Substitutions in an antibody Fv modelled against ATP synthase subunit epsilon

The target was the F0F1 ATP synthase epsilon subunit from Marinilabiliaceae: MDLNLEIITPQKILYSADVGLIQLPGINGSFTVLKNHAAIVSKLVKGKIRVIGKDGKESFFNCANGIFECKNNKATILLDSYKI

The starting Fv, with VH and VL each numbered sequentially: VH: QVQLVQSGGEVKKPGASVKVSCKASGYDFTDHYISWVRQAPGQGLEWMGWISPESGKTNYEQKFQGRVTMTTDTSTGTAYMELRSLTSDDTAVYYCARTVSFEEFPGDGGIMDVWGQGTTVTVSS VL: DIQLTQSPDSLAVSLGERATINCKSSQSLRKDFNGPDRLAWYQQKPGQPPKLLIYWADIRASGVPDRFSGSGSGTDFTLTISSLQAEDVAVYYCQQDYSSPWTFGGGTKVDIK

All structures and effects on binding here were computed by a structure prediction model, and none was measured.

The first design combined VH D28E with VL Y55D. VH D28 had formed a salt bridge with target K46, and the framework residue VL Y55 had rested against target I84. Here is what the pair did: it sharply lowered predicted affinity. The model could not place the variant reliably, so there were no new contacts to read. Glutamate keeps the charge of aspartate, whereas trading a ring for a small acid beside an isoleucine gives up hydrophobic contact. VL Y55D was therefore the likelier culprit, though it was not tested alone. The starting Fv remained the current lead.

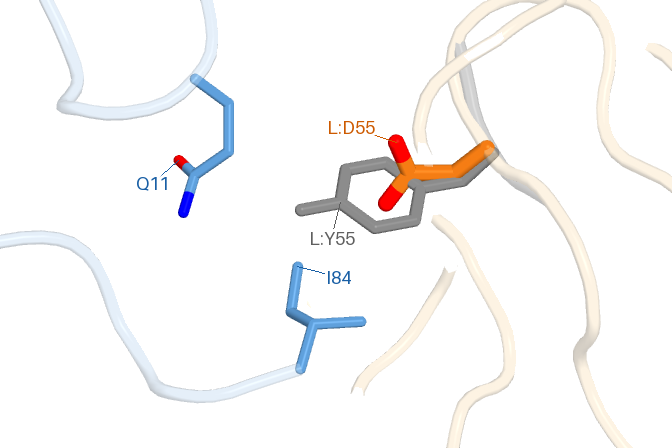
VL Y55D near target Q11 and I84, laid onto the earlier pose, with the old side chain gray, the new one orange and target residues blue. In every panel, a dashed line is a polar contact in that particular model; a bond that most other predictions lack is treated as absent in the text.

Next came VH F102Y with VL Y55I. VH F102, in CDR-H3, had leaned on target L14 and made a main-chain hydrogen bond with target N62, while VL Y55 lay against target I84. As a variant of the current lead, this was predicted to be a far weaker binder. It had no dependable pose and was dropped. The added hydroxyl at VH 102 may have been awkward in greasy surroundings, or isoleucine at VL 55 may have been a poor stand-in for a flat ring.

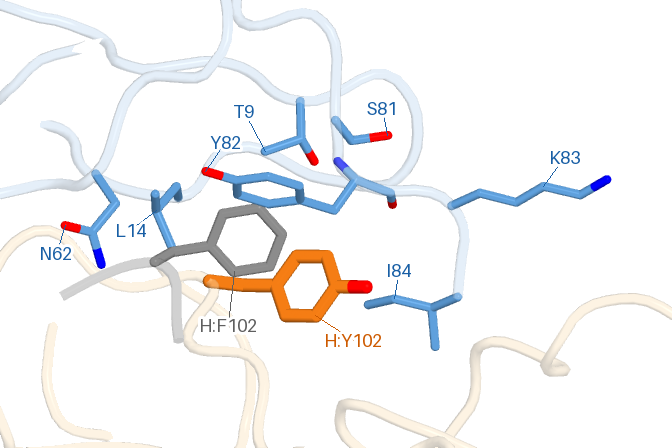
VH F102Y laid onto the earlier pose, among target T9, L14, N62 and S81 through I84.

VL Y55F was then paired with VL W56D. Beside the tyrosine on target I84, VL W56 of CDR-L2 had covered target K12 and L14 and hydrogen-bonded to K12 through the backbone. With these substitutions, affinity was expected to fall steeply. No trustworthy complex emerged, and neither was kept. Phenylalanine lacks only the tyrosine hydroxyl, so suspicion fell more on losing the tryptophan: an aspartate might attract a lysine, but it cannot cover a leucine. Still, every replacement of VL Y55 had accompanied a large predicted loss.

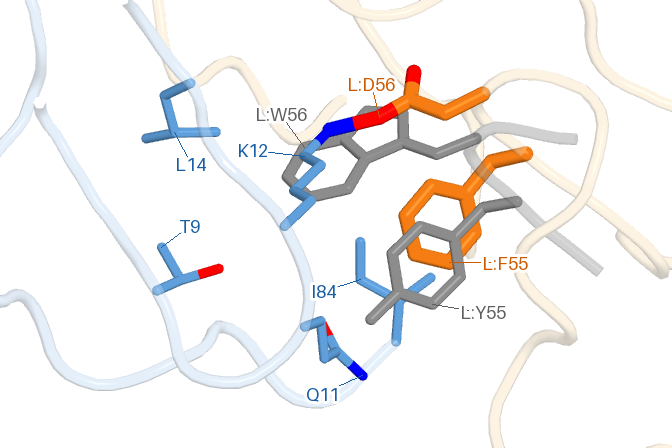
VL W56D and Y55F with target T9, Q11, K12, L14 and I84.

Another design carried VH S101H and VL D32V. VH S101 had made a backbone hydrogen bond to target N62, and VL D32, in CDR-L1, had only grazed target L14 and Y15. When both were introduced, modelled binding was greatly weakened. The pose was uncertain, and the current lead stood. Histidine may have been too bulky where the two chains approached closely, although an effect of valine on the shape of CDR-L1 could not be excluded.

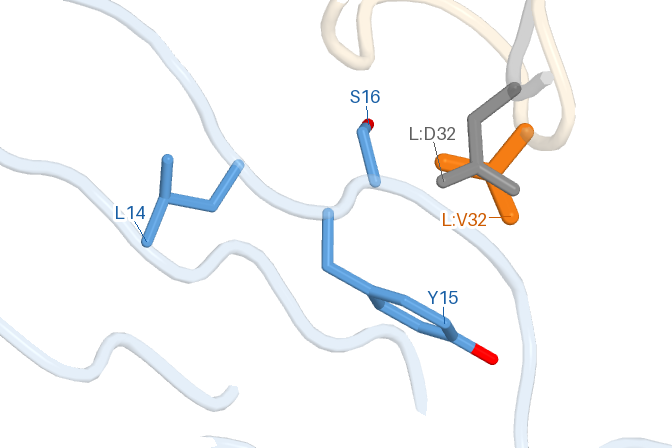
VL D32V beside target L14, Y15 and S16.

Consider next VL N34R with VL P36K, both in CDR-L1. The asparagine had sat against target S16, and the proline had brushed target K12, I13 and L14. Together the substitutions made predicted binding much worse. The model settled on no convincing arrangement, and they were discarded. Long cationic side chains near target K12 could have been repelled, and removing the proline may also have loosened the loop.

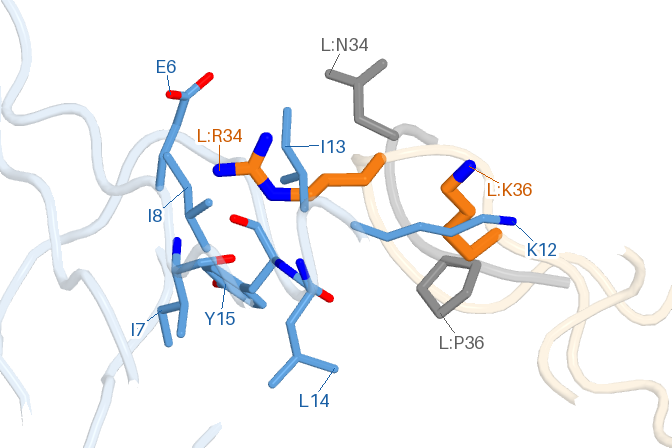
VL N34R and P36K laid onto the earlier pose, with target E6 through I8 and K12 through Y15.

VH E104V and D113G both altered CDR-H3. VH E104 had a salt bridge with target K48 and a main-chain hydrogen bond with target F60, while VH D113 lay at the fringe of target K83 and I84. This is what the pair did: it raised predicted affinity, and the design became the current lead. VH V104 kept the main-chain bond and nestled against target K48, F60 and N62. VH G113 scarcely reached target I84, but VH R98 now hydrogen-bonded to the backbone of target K83 and I84, while VL S62 lost its bond to the latter. Valine favors an extended backbone, which plausibly suited pairing with a target strand, and removing the aspartate may have freed the arginine. The credit could not be divided.

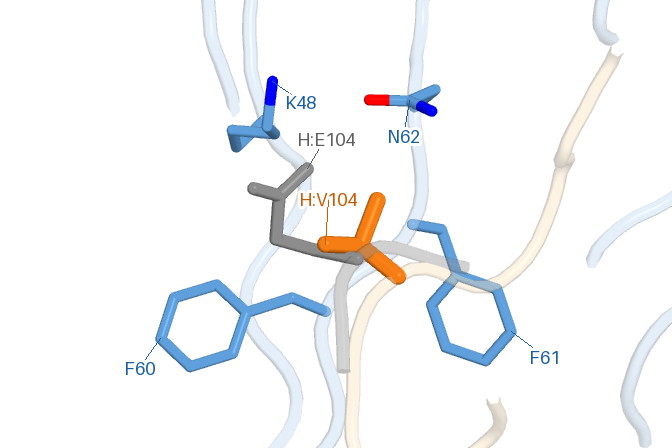
VH E104V with target K48, F60, F61 and N62.

The following design put back the glutamate, VH V104E, and added VL I59D. The valine had touched target K48, F60 and N62, and VL I59 of CDR-L2 had lain against target Q11 and K12. This variant was modelled as a much weaker binder than the current lead and was set aside. Yet VH E104 regained its salt bridge with target K48 and kept the main-chain bond, VL D59 formed a salt bridge with target K12 while still touching Q11, and VL P36 also met that lysine. Exposed charge pairs often barely repay the cost of shedding water, so the lost hydrophobic packing may have been worth more.

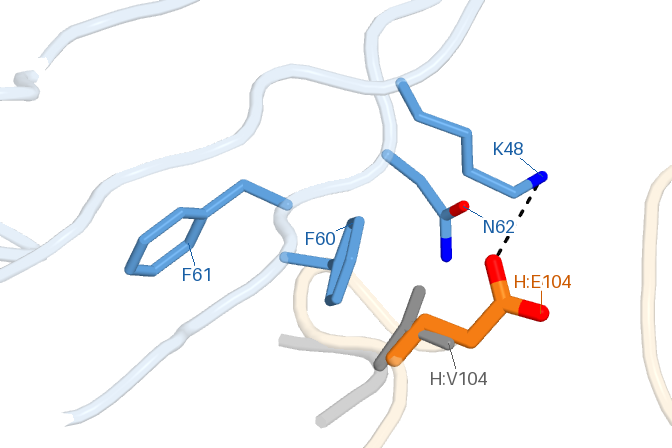
VH V104E with target K48, F60, F61 and N62.

VH I111V was tried with VL P36M. VH I111 had pressed on target I84, and VL P36 had made only glancing contact with target K12 and I13. Given these substitutions, affinity was expected to decrease, so the current lead was unchanged. VH V111 still touched target I84, VL M36 reached target K12, and VL N34 gained packing and a backbone hydrogen bond at target L14. However, VL W56 came off target L14 and VL I59 off target Q11. A reshaped CDR-L1 may have disturbed CDR-L2, or the shorter valine may have fitted less snugly.

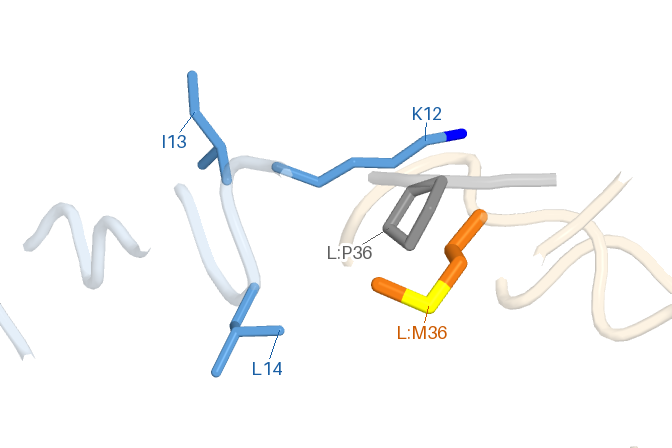
VL P36M with target K12, I13 and L14.

Then came VH D28G with VH F105Y. VH D28 still paired with target K46, and VH F105 lay on target E58 and F60, with a main-chain bond to F60. Introducing the pair left predicted binding essentially unchanged, and it was not carried forward. The glycine had no lasting contact, the tyrosine reproduced the contacts of the phenylalanine, and VL F33 picked up target F61. The VH D28 salt bridge thus looked dispensable, perhaps because VH D31 could also serve target K46.

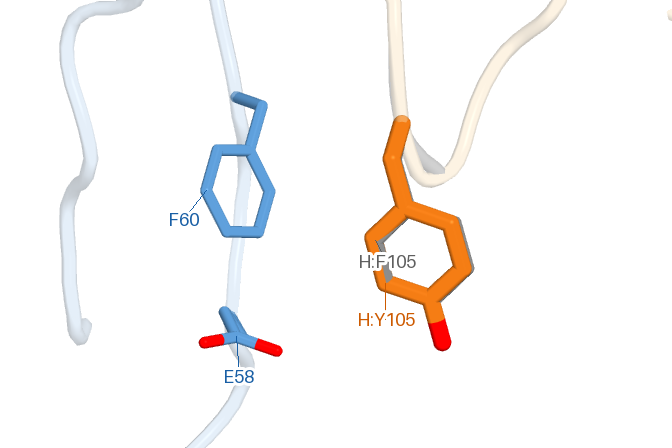
VH F105Y with target E58 and F60.

Now take VH E54W, E103Y and P106M. VH E54, in CDR-H2, had formed a salt bridge with target K48, VH E103 had rested on target F61, and VH P106 on target S59. The set made modelled binding far worse. It gave no credible pose and was abandoned. Every substitution added bulk, so crowding was a reasonable guess, as was the loss of a charge partner or of the proline's rigidity.

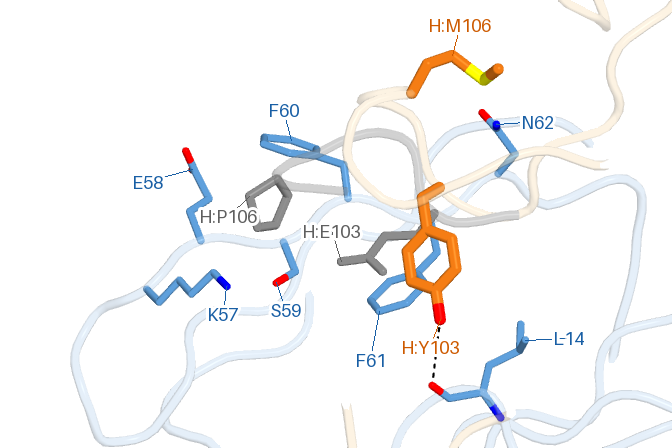
VH E103Y and P106M with target L14 and K57 through N62.

VH E103F was combined with VH I111G, changing the residues that had touched target F61 and I84, respectively. What these did was to lower predicted affinity greatly. The complex could not be modelled with confidence, and the current lead stayed. Glycine would probably leave a gap beside target I84, and a ring at VH 103 may not have fitted where the slender glutamate had.

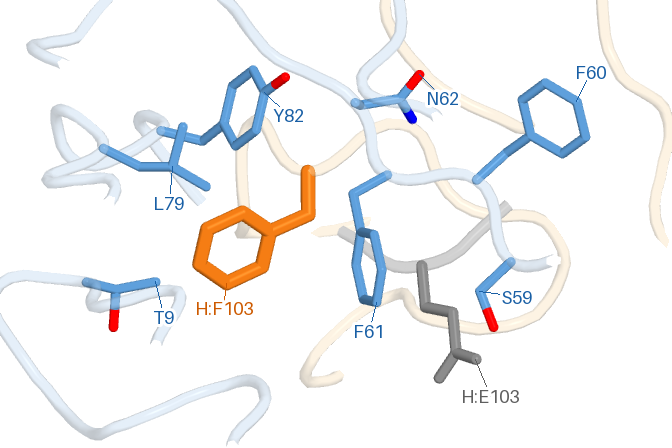
VH E103F laid onto the earlier pose, with target T9, S59 through N62, L79 and Y82.

VH E103F appeared again with VH V100H and G113D. VH E103 had lain on target F61, VH V100 on target Y82 and I84, and VH G113 just within reach of target I84. Relative to the current lead, this was computed to be a weaker binder, and it was not kept. VH F103 found no stable contact, VH H100 retained only target I84, and VH D113 remained marginal. VH D28 and E54 lost their salt bridges, and VH R98 its bond to target K83, while VL S62 recovered its bond to target I84. The larger side chains may have shifted the binding pose, and the restored aspartate may have diverted the arginine.

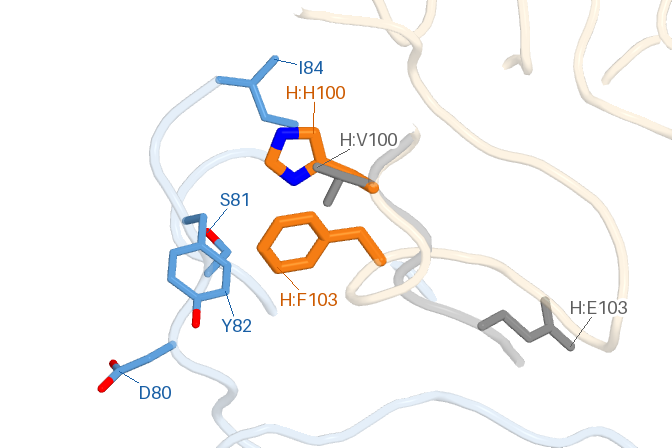
VH E103F and V100H with target D80, S81, Y82 and I84, the old binder laid onto the new pose.

VH G113F was paired with VL D58W. The glycine had skimmed target I84, and VL D58 of CDR-L2 had held a salt bridge with target K12. In this case, affinity was expected to drop heavily. No reliable pose was found, and both were dropped. Removing the lysine's charge partner could have been costly, as could forcing a ring in at the base of CDR-H3.

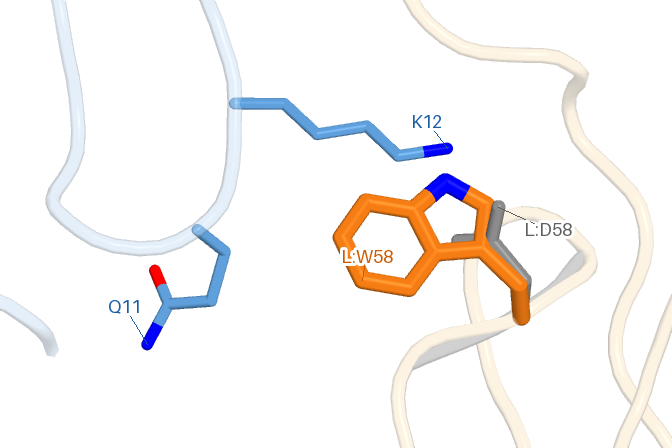
VL D58W laid onto the earlier pose, beside target Q11 and K12.

VL D32P and F33Y changed neighbors in CDR-L1, neither of which had consistently touched the target in the current lead. When they were introduced, predicted binding improved, and this design became the current lead. VL P32 still made no steady contact, but VL Y33 settled on target Y15 and A17, formed a main-chain bond with target S16 and hydrogen-bonded to target D55. The new hydroxyl plausibly anchored the ring, and proline may have stiffened the loop in a suitable shape, though neither was tested alone.

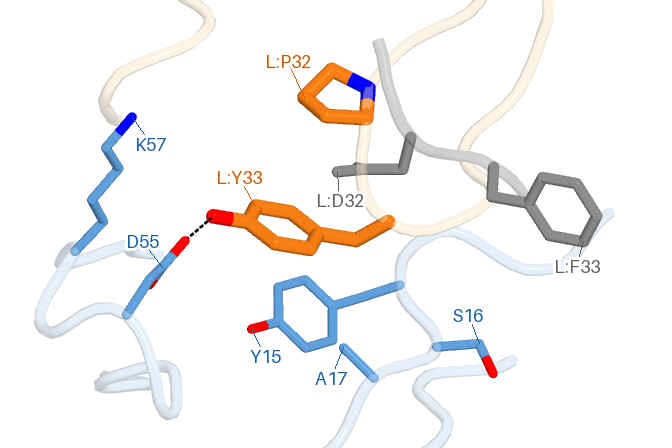
VL F33Y and D32P with target Y15, S16, A17, D55 and K57, the old binder laid onto the new pose.

Consider also VH D28T, V100T and F102I. VH D28 had paired with target K46, and VH V100 had touched target Y82 and I84. VH F102 had lain among target T9, L14, S81 and I84, with its main-chain bond to N62. The combination improved modelled binding and became the current lead. VH T28 had no persistent contact, but VH E54 switched from target K48 to K46. VH T100 fitted against target Y82, K83 and I84 and hydrogen-bonded to the K83 backbone, a bond that VH R98 lost. VH I102 kept the main-chain bond and touched target L14 and Y82, while VH H32 left Y82. Threonine offers the shape of valine plus a hydroxyl, and isoleucine suits an extended strand, so either may have contributed.

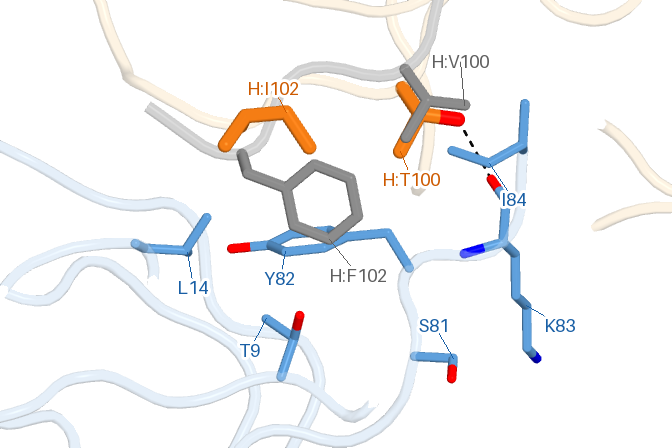
VH F102I and V100T with target T9, L14 and S81 through I84.

That design was the best overall, predicted to bind far better than the start and with a confidently modelled interface. It carried VH D28T, V100T, F102I, E104V and D113G, together with VL D32P and F33Y.

Its sequence was: VH: QVQLVQSGGEVKKPGASVKVSCKASGYTFTDHYISWVRQAPGQGLEWMGWISPESGKTNYEQKFQGRVTMTTDTSTGTAYMELRSLTSDDTAVYYCARTTSIEVFPGDGGIMGVWGQGTTVTVSS VL: DIQLTQSPDSLAVSLGERATINCKSSQSLRKPYNGPDRLAWYQQKPGQPPKLLIYWADIRASGVPDRFSGSGSGTDFTLTISSLQAEDVAVYYCQQDYSSPWTFGGGTKVDIK

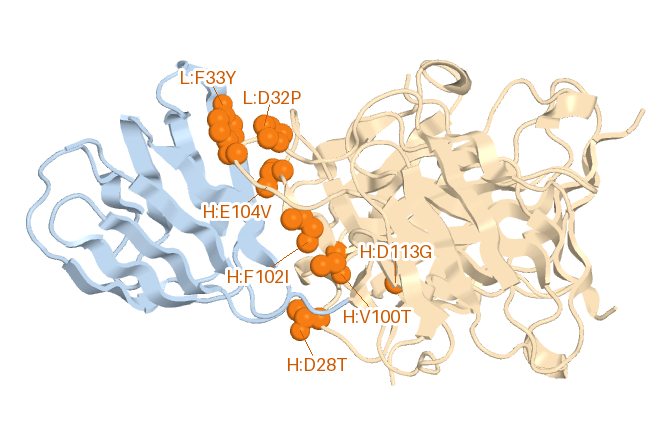
The final complex, with the target pale blue, the binder pale orange and side chains that differ from the start as orange spheres.

Although no substitution was tested alone, the predictions favored a CDR-H3 that paired its backbone with target F60 and N62, using compact, branched hydrophobic residues at VH 102 and 104, serine at VH 101 and glutamate at VH 103. Around target Y82 to I84, they favored hydrogen bonds from VH T100 and R98, packing from VH I111 and VL Y55, and glycine at VH 113. Target Q11 to L14 suited the nonpolar surfaces of VL W56 and I59, while VL Y33, following a proline, extended the interface to target Y15 to A17 and D55. Acids remained at VL 58 for target K12 and at VH 31 and 54 for target K46, but one at VH 28 seemed unnecessary. The predictions weighed against bulky rings at VH 100, 103 and 113, shrinking VH I111, replacing VL P36, Y55 or W56, and trading hydrophobic packing for extra salt bridges.